Designing a minibinder against 3-oxoacyl-[acyl-carrier protein] reductase

The surface covered by the starting binder is a largely hydrophobic helical face, with a few charged side chains along it, on 3-oxoacyl-[acyl-carrier protein] reductase from leotiomyceta. An 87-residue minibinder rests three strands and a helix against it. All structures and binding effects here are predicted rather than measured.

Target sequence: MRPLADITLDQWNMQVDLNIRGMLLLTQAVLSHLAPNSHIVNLSSVGARQGFPGSTVYSGTKSMIESFTRCWALELGPKYHCTVNAVEPGPTNTAGFTQSGPEFLENVQPLLDATPMGPRMAEPSEIAYAIAFLCEDKSSWITGACLPVNGGFSMP

Starting binder: MSKFTEVDPDDLDGYKKAQSATLFRKGKDKDSSINVTLYYNSDTGDWVLVFDDDDDDDKSAVFVGNFNDDFDDDDIKKAIFDYLSDN

In silico complex, binder last:
């Protein structure tokens, strides 16, 4: 994460390649293999809708993912009977997240304190449950949605 | 012919998951699936695809390109096509 004044082209390219280019290319590559009643679930973030200091590029890429989700829902529903949704996690207890160092963890604490179901991070299994739900045939009337999964921190 | 360099799927230190997909096989008596995961290493710029077939205990992985120079956006499609053609 970097203040606006310190964002480098390398930081920009890294975030775009990881969050956007990889997602787009893999999704394109699997289109010809989509079965009827398939489900696509993209990984977004609370950062897609809510600004955070130092999060310019990351949060921007998550907003792009949500826009892609809506566009793909419109295109892939009629053609493939495929739903396209996103989940929007808040802070989640992953090894990479907790190893980010004390300054990062200190910046997360206000988010945890503001979370009605907290003060804690989500467990990865809680995010996975929401993803699995959106992949069930019973959820097939839900498409183009960006689902907050953040313990009530953000209610867009 | 698109032959991609094999990578050890258990040795992905420094890689992060960029995206994954589950491909369901048709024409079998039971459901089966292939998990395809795209990995990216931000330190090297390398992209790797990992295939994990539920009918096969072994994963396989192939290098599909490097973002700095010779990455062809179609190589991901080619790698998936080659895998599905062979399996």
């Amino acid at each position: 994460m970097r203040p606006l004044a310190d964002i480098t082209l390398d930081q920009w390219n890294m975030q775009v390649d990881l969050n956007i280019r990889g997602m787009l290319l893999l999704t394109q590559a699997v289109l010809s293999h989509l079965a009827p009643n398939s489900h696509i679930v993209n990984l977004s973030s609370v950062g897609a809708r809510q600004g955070f200091p130092g999060s310019t590029v990351y949060s921007g890429t998550k907003s792009m993912i949500e826009s892609f989700t809506r566009c793909w829902a419109l295109e892939l529903g009629p053609k493939y009977h495929c739903t396209v949704n996103a989940v929007e996690p808040g802070p989640t207890n992953t090894a990479g997240f907790t190893q980010s160092g004390p300054e990062f963890l200190e910046n997360v604490q206000p988010l945890l304190d503001a979370t009605p179901m907290g003060p804690r991070m989500a467990e990865p299994s809680e995010i996975a449950y929401a993803i699995a739900f959106l992949c069930e045939d019973k959820s097939s009337w839900i498409t183009g949605a960006c689902l907050p999964v953040n313990g009530g921190f953000s209610m867009p | 012919m698109s032959k991609f360099t094999e990578v050890d799927p258990d040795d992905l230190d420094g890689y992060k998951k960029a995206q994954s997909a589950t491909l369901f096989r048709k024409g079998k008596d039971k459901d089966s699936s292939i998990n395809v995961t795209l990995y990216y290493n931000s330190d090297t710029g390398d992209w790797v695809l990992v295939f994990d077939d539920d009918d096969d205990d072994d994963k396989s992985a192939v290098f599909v390109g490097n973002f700095n120079d010779d990455f062809d956006d179609d190589d991901i499609k080619k790698a998936i096509f080659d895998y599905l053609s062979d399996n």

The binder's strands cover target D17, L18, G22, M23, L26 and V30. Its helix meets target L25, A29 and H33, and binder D73 forms a salt bridge with target R21. Each round modifies the best design so far, called the reference. Residues belong to the binder unless assigned to the target.

1. Consider I80V, which is predicted to worsen binding. From the binder helix, I80 only grazes target L26, A29, V30 and H33. Valine is a carbon shorter and may fall out of reach, although the variant cannot be placed reliably enough to tell. The starting design remains the reference.

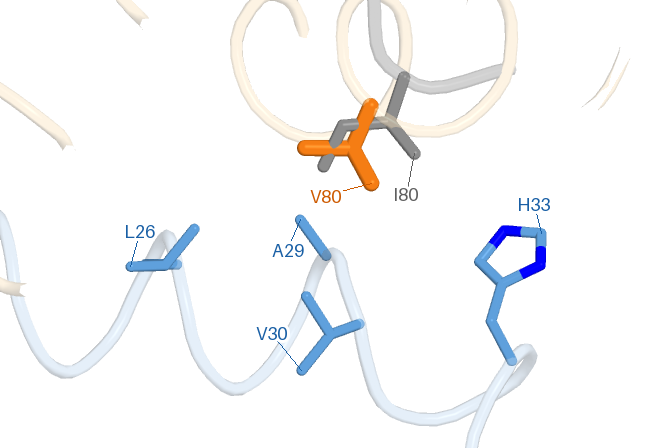
I80V beside target L26, A29, V30 and H33, with the old side chain gray, the new one orange and target residues blue. Here and below, any dashes link polar atoms that lie close in one sampled model; only those that persist from model to model count as bonds in the text.

2. The variant carrying Y40H, L49A, F71Y and K77Q is computed to bind far worse than the reference. Y40 lies against target D17 and L18, L49 brushes target L26, F71 covers target R21 and L25, and K77 meets target A29. Smaller or more polar side chains could erode this nonpolar coverage, but no dependable complex emerges to show which matters.

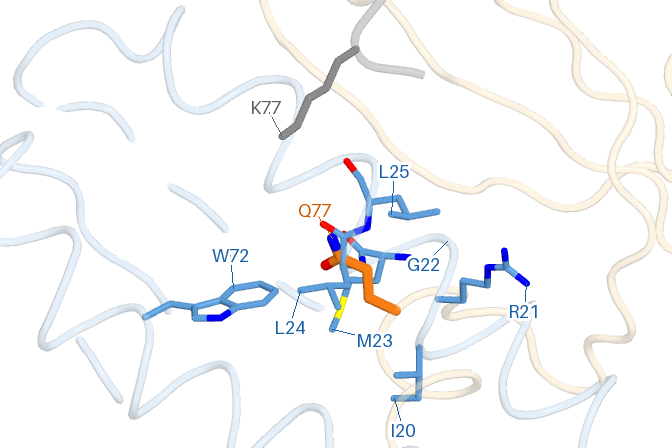
K77Q, with the variant overlaid on the earlier pose and target R21, L25 and W72 among the residues drawn.

3. Taken together, K17R, D73N, K77Q and I80N underperform the reference in predicted binding. Asparagine at 73 lacks the charge that paired with target R21, and at 80 it puts an amide where isoleucine faced mostly nonpolar residues. Either could be costly, though the variant's placement is uncertain.

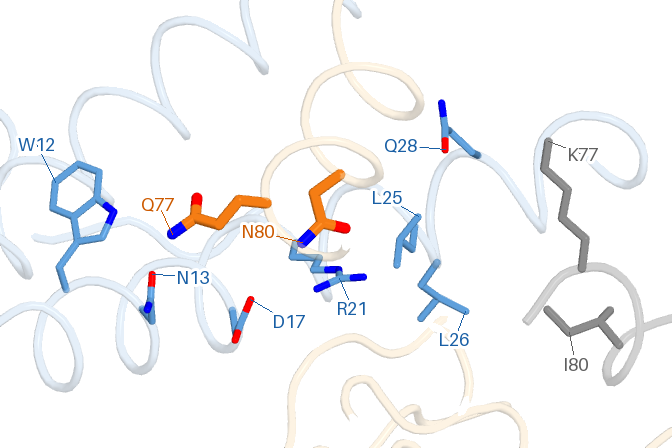
I80N and K77Q overlaid on the earlier pose, with target residues including R21, L25, L26 and Q28.

4. With S20L, K26M, D73W and I76M, the binder is expected to hold the target less avidly. D73 and I76 both rest on target L25, whereas S20 only skims target L26 and K26 has no lasting contact. Tryptophan gives up the salt bridge and might crowd its neighbours, but without a settled pose the cause stays open.

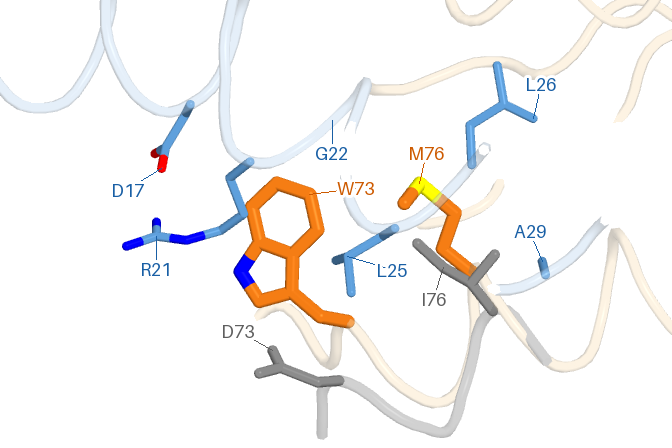
D73W and I76M with target R21, G22, L25, L26 and A29.

5. Given A21F, F67Y, I76V and L84Y, predicted binding drops. A21 sits just within reach of target L26 and V30, where a phenyl ring may not fit. The contacts of I76 with target L25 and L84 with target H33 are also at stake, and the model is too uncertain to separate these effects.

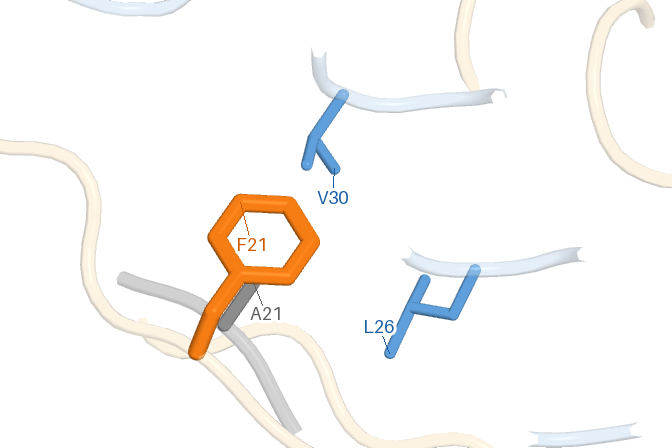
A21F overlaid on the earlier pose, beside target L26 and V30.

6. Consider A18E, which leaves modelled binding about the same. Glutamate on the first strand touches target L18, as alanine did, but the binder shifts. T22 reaches target C135 and the F24 backbone hydrogen-bonds to target S38, while K16, Y40 and S42 lose contacts with target L18, D17 and M14, respectively. Gains and losses appear to cancel, and the substitution is not kept.

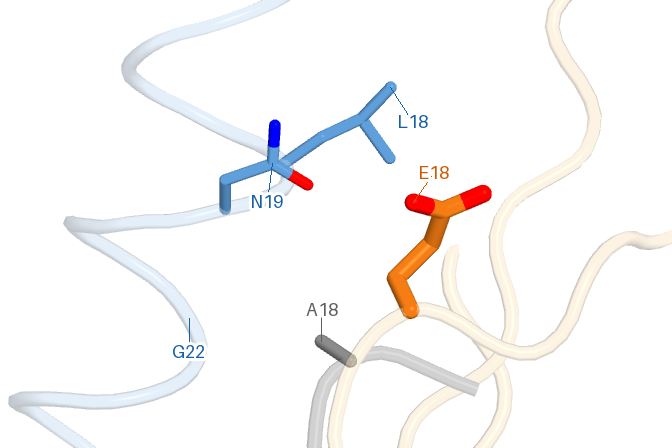
A18E with target L18, N19 and G22.

7. The F71W variant is predicted to bind worse than the reference. This loop phenylalanine leans on target R21 and L25. The larger indole may fit that spot poorly, but there is no trustworthy pose to confirm it.

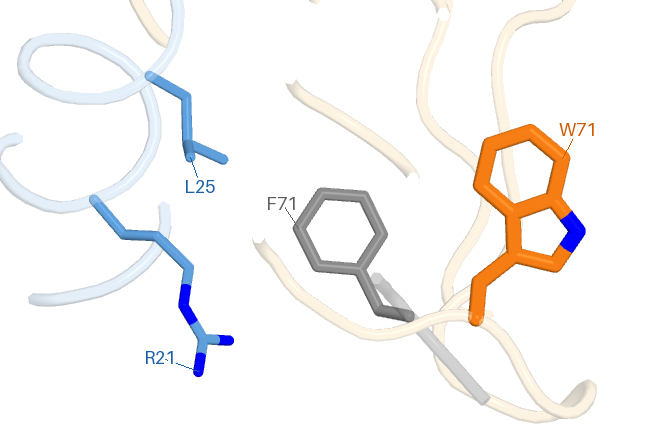
F71W with target R21 and L25.

8. Set against the reference, K17P comes out far ahead in predicted binding and is carried forward. Lysine hardly reached target L18, whereas proline, in a shifted pose, rests on target L43. A18 now makes a backbone-to-backbone hydrogen bond with that same leucine, and Q19 bonds to target T27 and the backbone of target M23. The three contacts lost in round 6 go again. The likely gain is that the first strand now pairs with a target strand, so the benefit extends well beyond proline's own contact.

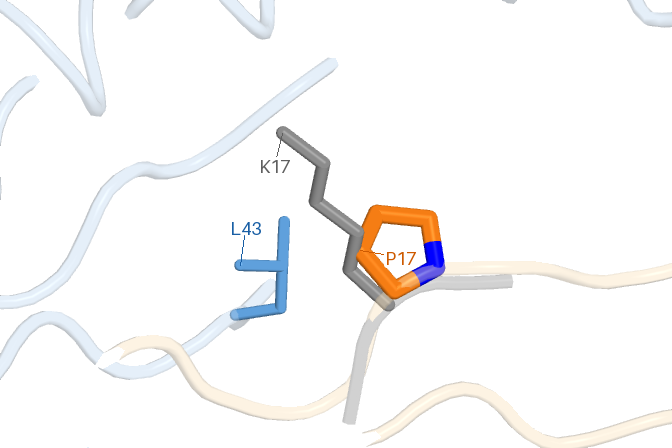
K17P beside target L43, with the earlier binder overlaid on the variant's pose.

9. With T22I and F24M, the binder is predicted to bind less tightly. Position 22 keeps its backbone pairing with target H39 and touches target C135, but loses threonine's additional hydrogen bond to the H39 backbone. Position 24 trades target H33 and A35 for target N37 and S38. Further along, P17 and A18 release target L43, suggesting that the two substitutions together loosen the strand pairing.

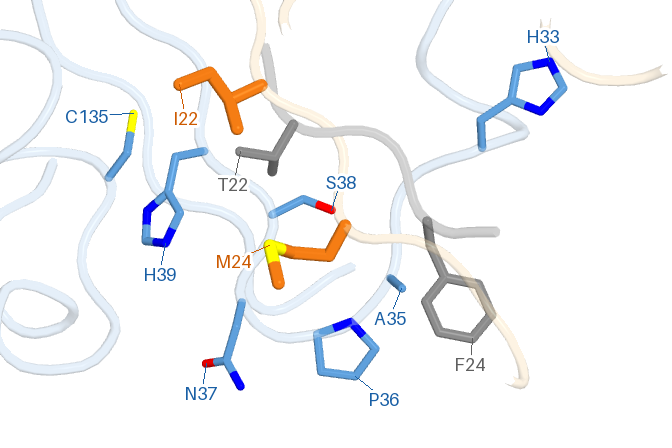
T22I and F24M with target H33, A35, N37, S38, H39 and C135.

10. Given Q19L, computed binding falls sharply. Glutamine hydrogen-bonds to target T27, N42 and the M23 backbone, linking the target's helix and strand. Leucine still touches target M23 and L26, but its side chain can make none of those bonds. The pose moves, and F24 lets go of target H33 and A35. Despite its greasy neighbours, this site seems to need a polar tip.

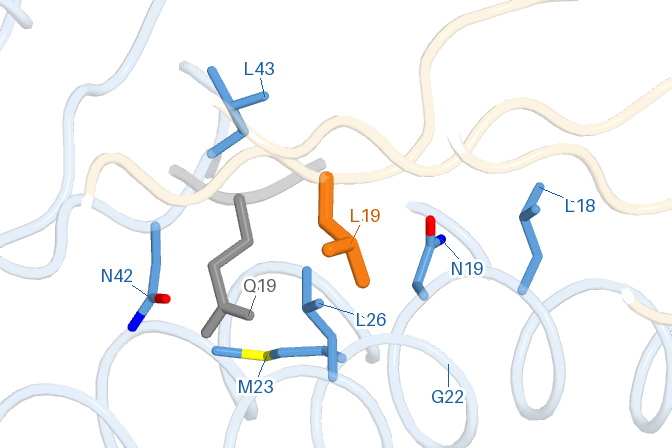
Q19L with target G22, M23, L26 and N42.

11. Consider S85D, which weakens predicted binding. Neither serine nor aspartate at this helix position makes a persistent contact with the target, so the contacts do not explain the result.

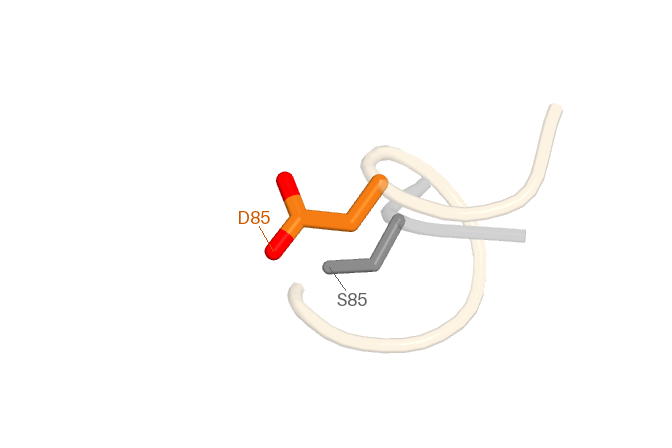
S85D, with no target residue close enough to be drawn.

12. The variant combining S20T, F24P, W47Y and D72S is computed to bind better and becomes the reference. On the third strand, Y47 keeps tryptophan's contacts with target L18 and G22 and adds hydrogen bonds to the backbone of target D17 and L18. T20 preserves the pairing with target V41, P24 sits against target A35 and S38, and S72 grazes target L25. The backbone bond from position 24 to target H33 is lost, as is the D73 salt bridge. The tyrosine hydroxyl is an attractive explanation, but its contribution is not isolated.

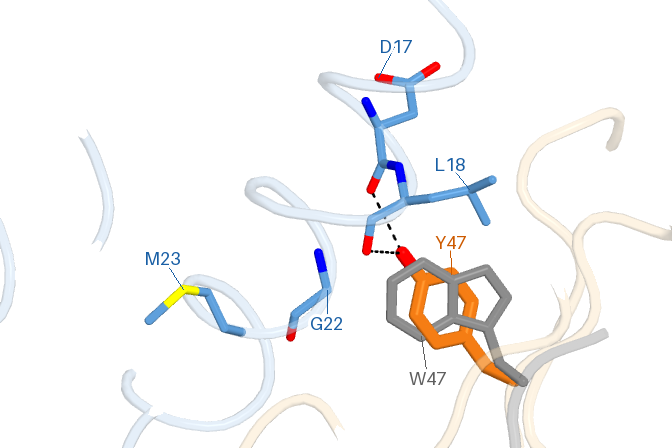
W47Y with target D17, L18, G22 and M23.

13. As a pair, T20S and L23A fall far short of the reference in predicted binding. Serine retains the backbone bond to target V41. Alanine, however, gives up leucine's hold on target V30 and only brushes target H33, and A21 also leaves target V30. Lost hydrophobic packing is a plausible cause, though the missing threonine methyl may contribute. The D73 salt bridge returns without rescuing the design.

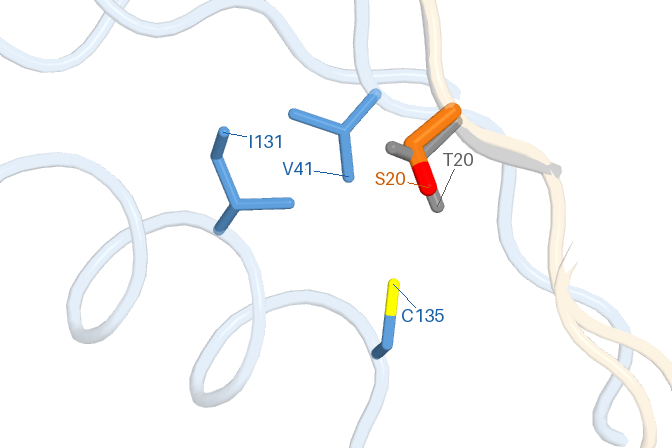
T20S with target V41, I131 and C135.

14. With Q19K and L23W, the expected grip on the target weakens. Lysine still bonds to target T27 and N42, but misses the backbone of target M23 and brings a charge into fairly nonpolar surroundings. Tryptophan keeps target V30 and H33 and adds target S38, while P24 slides from target A35 to N37. Either the charge or the bulk could be responsible.

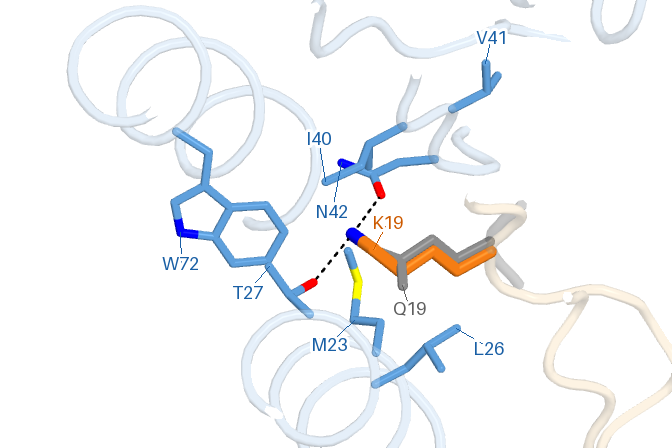
Q19K with target M23, L26, T27 and N42.

15. Given K77L, modelled binding declines. Both side chains touch target A29, so greater hydrophobicity buys no new partner. Elsewhere, I80 loses target H33 and P17 loses target L43, which may reflect a small change in how the binder sits.

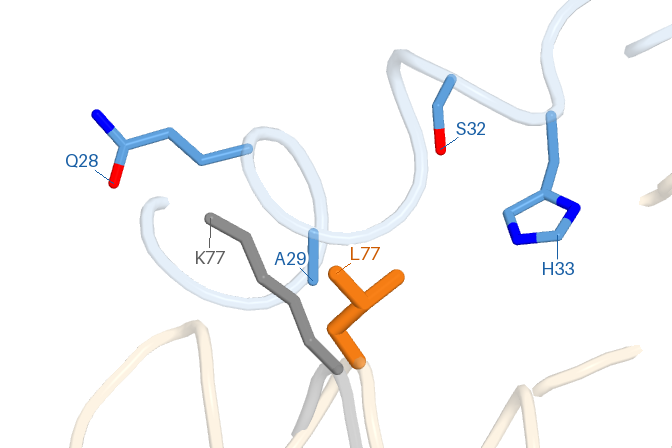
K77L with target Q28, A29, S32 and H33.

16. Consider P17F with I76Y, a pair that improves predicted binding and is carried forward. F17 keeps target L43 and extends to target I131. Y76 stays on target L25 and L26, gives up target A29, and both touches target G22 and hydrogen-bonds to its backbone. L23 also gains target L34, while a few other strand contacts lapse. Both rings plausibly help, although their shares are unknown. The strand pairing survives, so it does not require proline at 17.

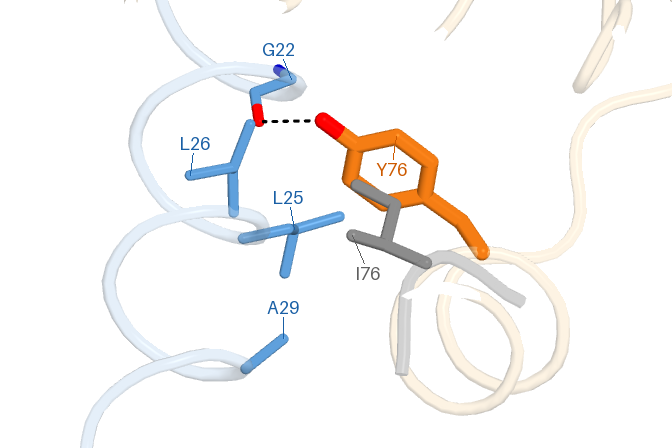
I76Y with target G22, L25, L26 and A29.

17. The variant with Y47A, L49K, F67M and L84R is predicted to bind far worse. Alanine removes the hydrogen bonds to the backbone of target D17 and L18, and R84 abandons leucine's contacts with target V30 and H33. K49 finds no stable partner, and M67 exchanges target M14 for R21. Losing anchors at both ends of the target helix probably contributes, but no single substitution can be blamed.

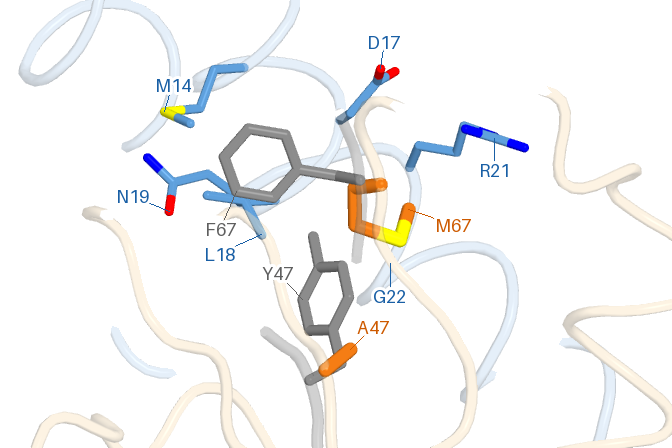
F67M and Y47A with target M14, D17, L18 and R21.

The best design is that of round 16, with a confidently modelled interface and far better predicted binding than the start. Its net substitutions are K17F, S20T, F24P, W47Y, D72S and I76Y.

Final binder: MSKFTEVDPDDLDGYKFAQTATLPRKGKDKDSSINVTLYYNSDTGDYVLVFDDDDDDDKSAVFVGNFNDDFSDDDYKKAIFDYLSDN

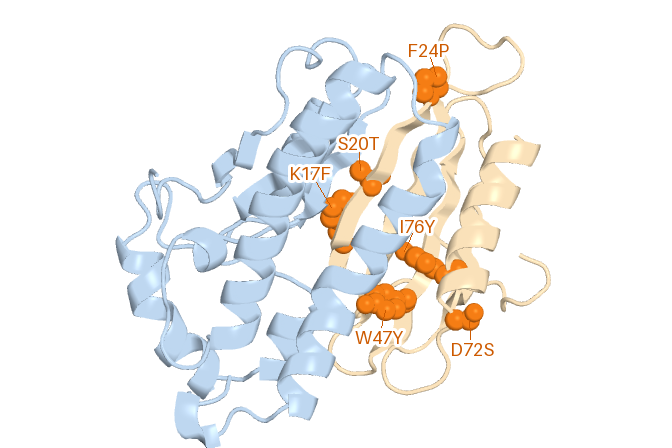
The final complex, with the target pale blue, the binder pale orange and side chains that differ from the start as orange spheres.

The predictions favor a binder that pairs with the target's strand while covering the adjacent helix. Binder positions 18, 20 and 22 supply backbone hydrogen bonds to target L43, V41 and H39. Around that pairing, the preferred side chains are a nonpolar one at 17 against target L43, glutamine at 19 for its bonds to target M23, T27 and N42, and a medium-sized hydrophobe such as leucine at 23 against target V30.

Along the target helix, the favored design has tyrosines at 47 and 76, which combine packing with hydrogen bonds to the backbone, and keeps the hydrophobic cover of F67, F71, I80 and L84. The salt bridge from D73 to target R21 is present but does not appear decisive. Single substitutions argue against leucine at 19 or 77, tryptophan at 71, valine at 80 and aspartate at 85. Less directly, the combined substitutions warn against trimming 23 or 47 to alanine, or placing a positive charge at 19, 49 or 84.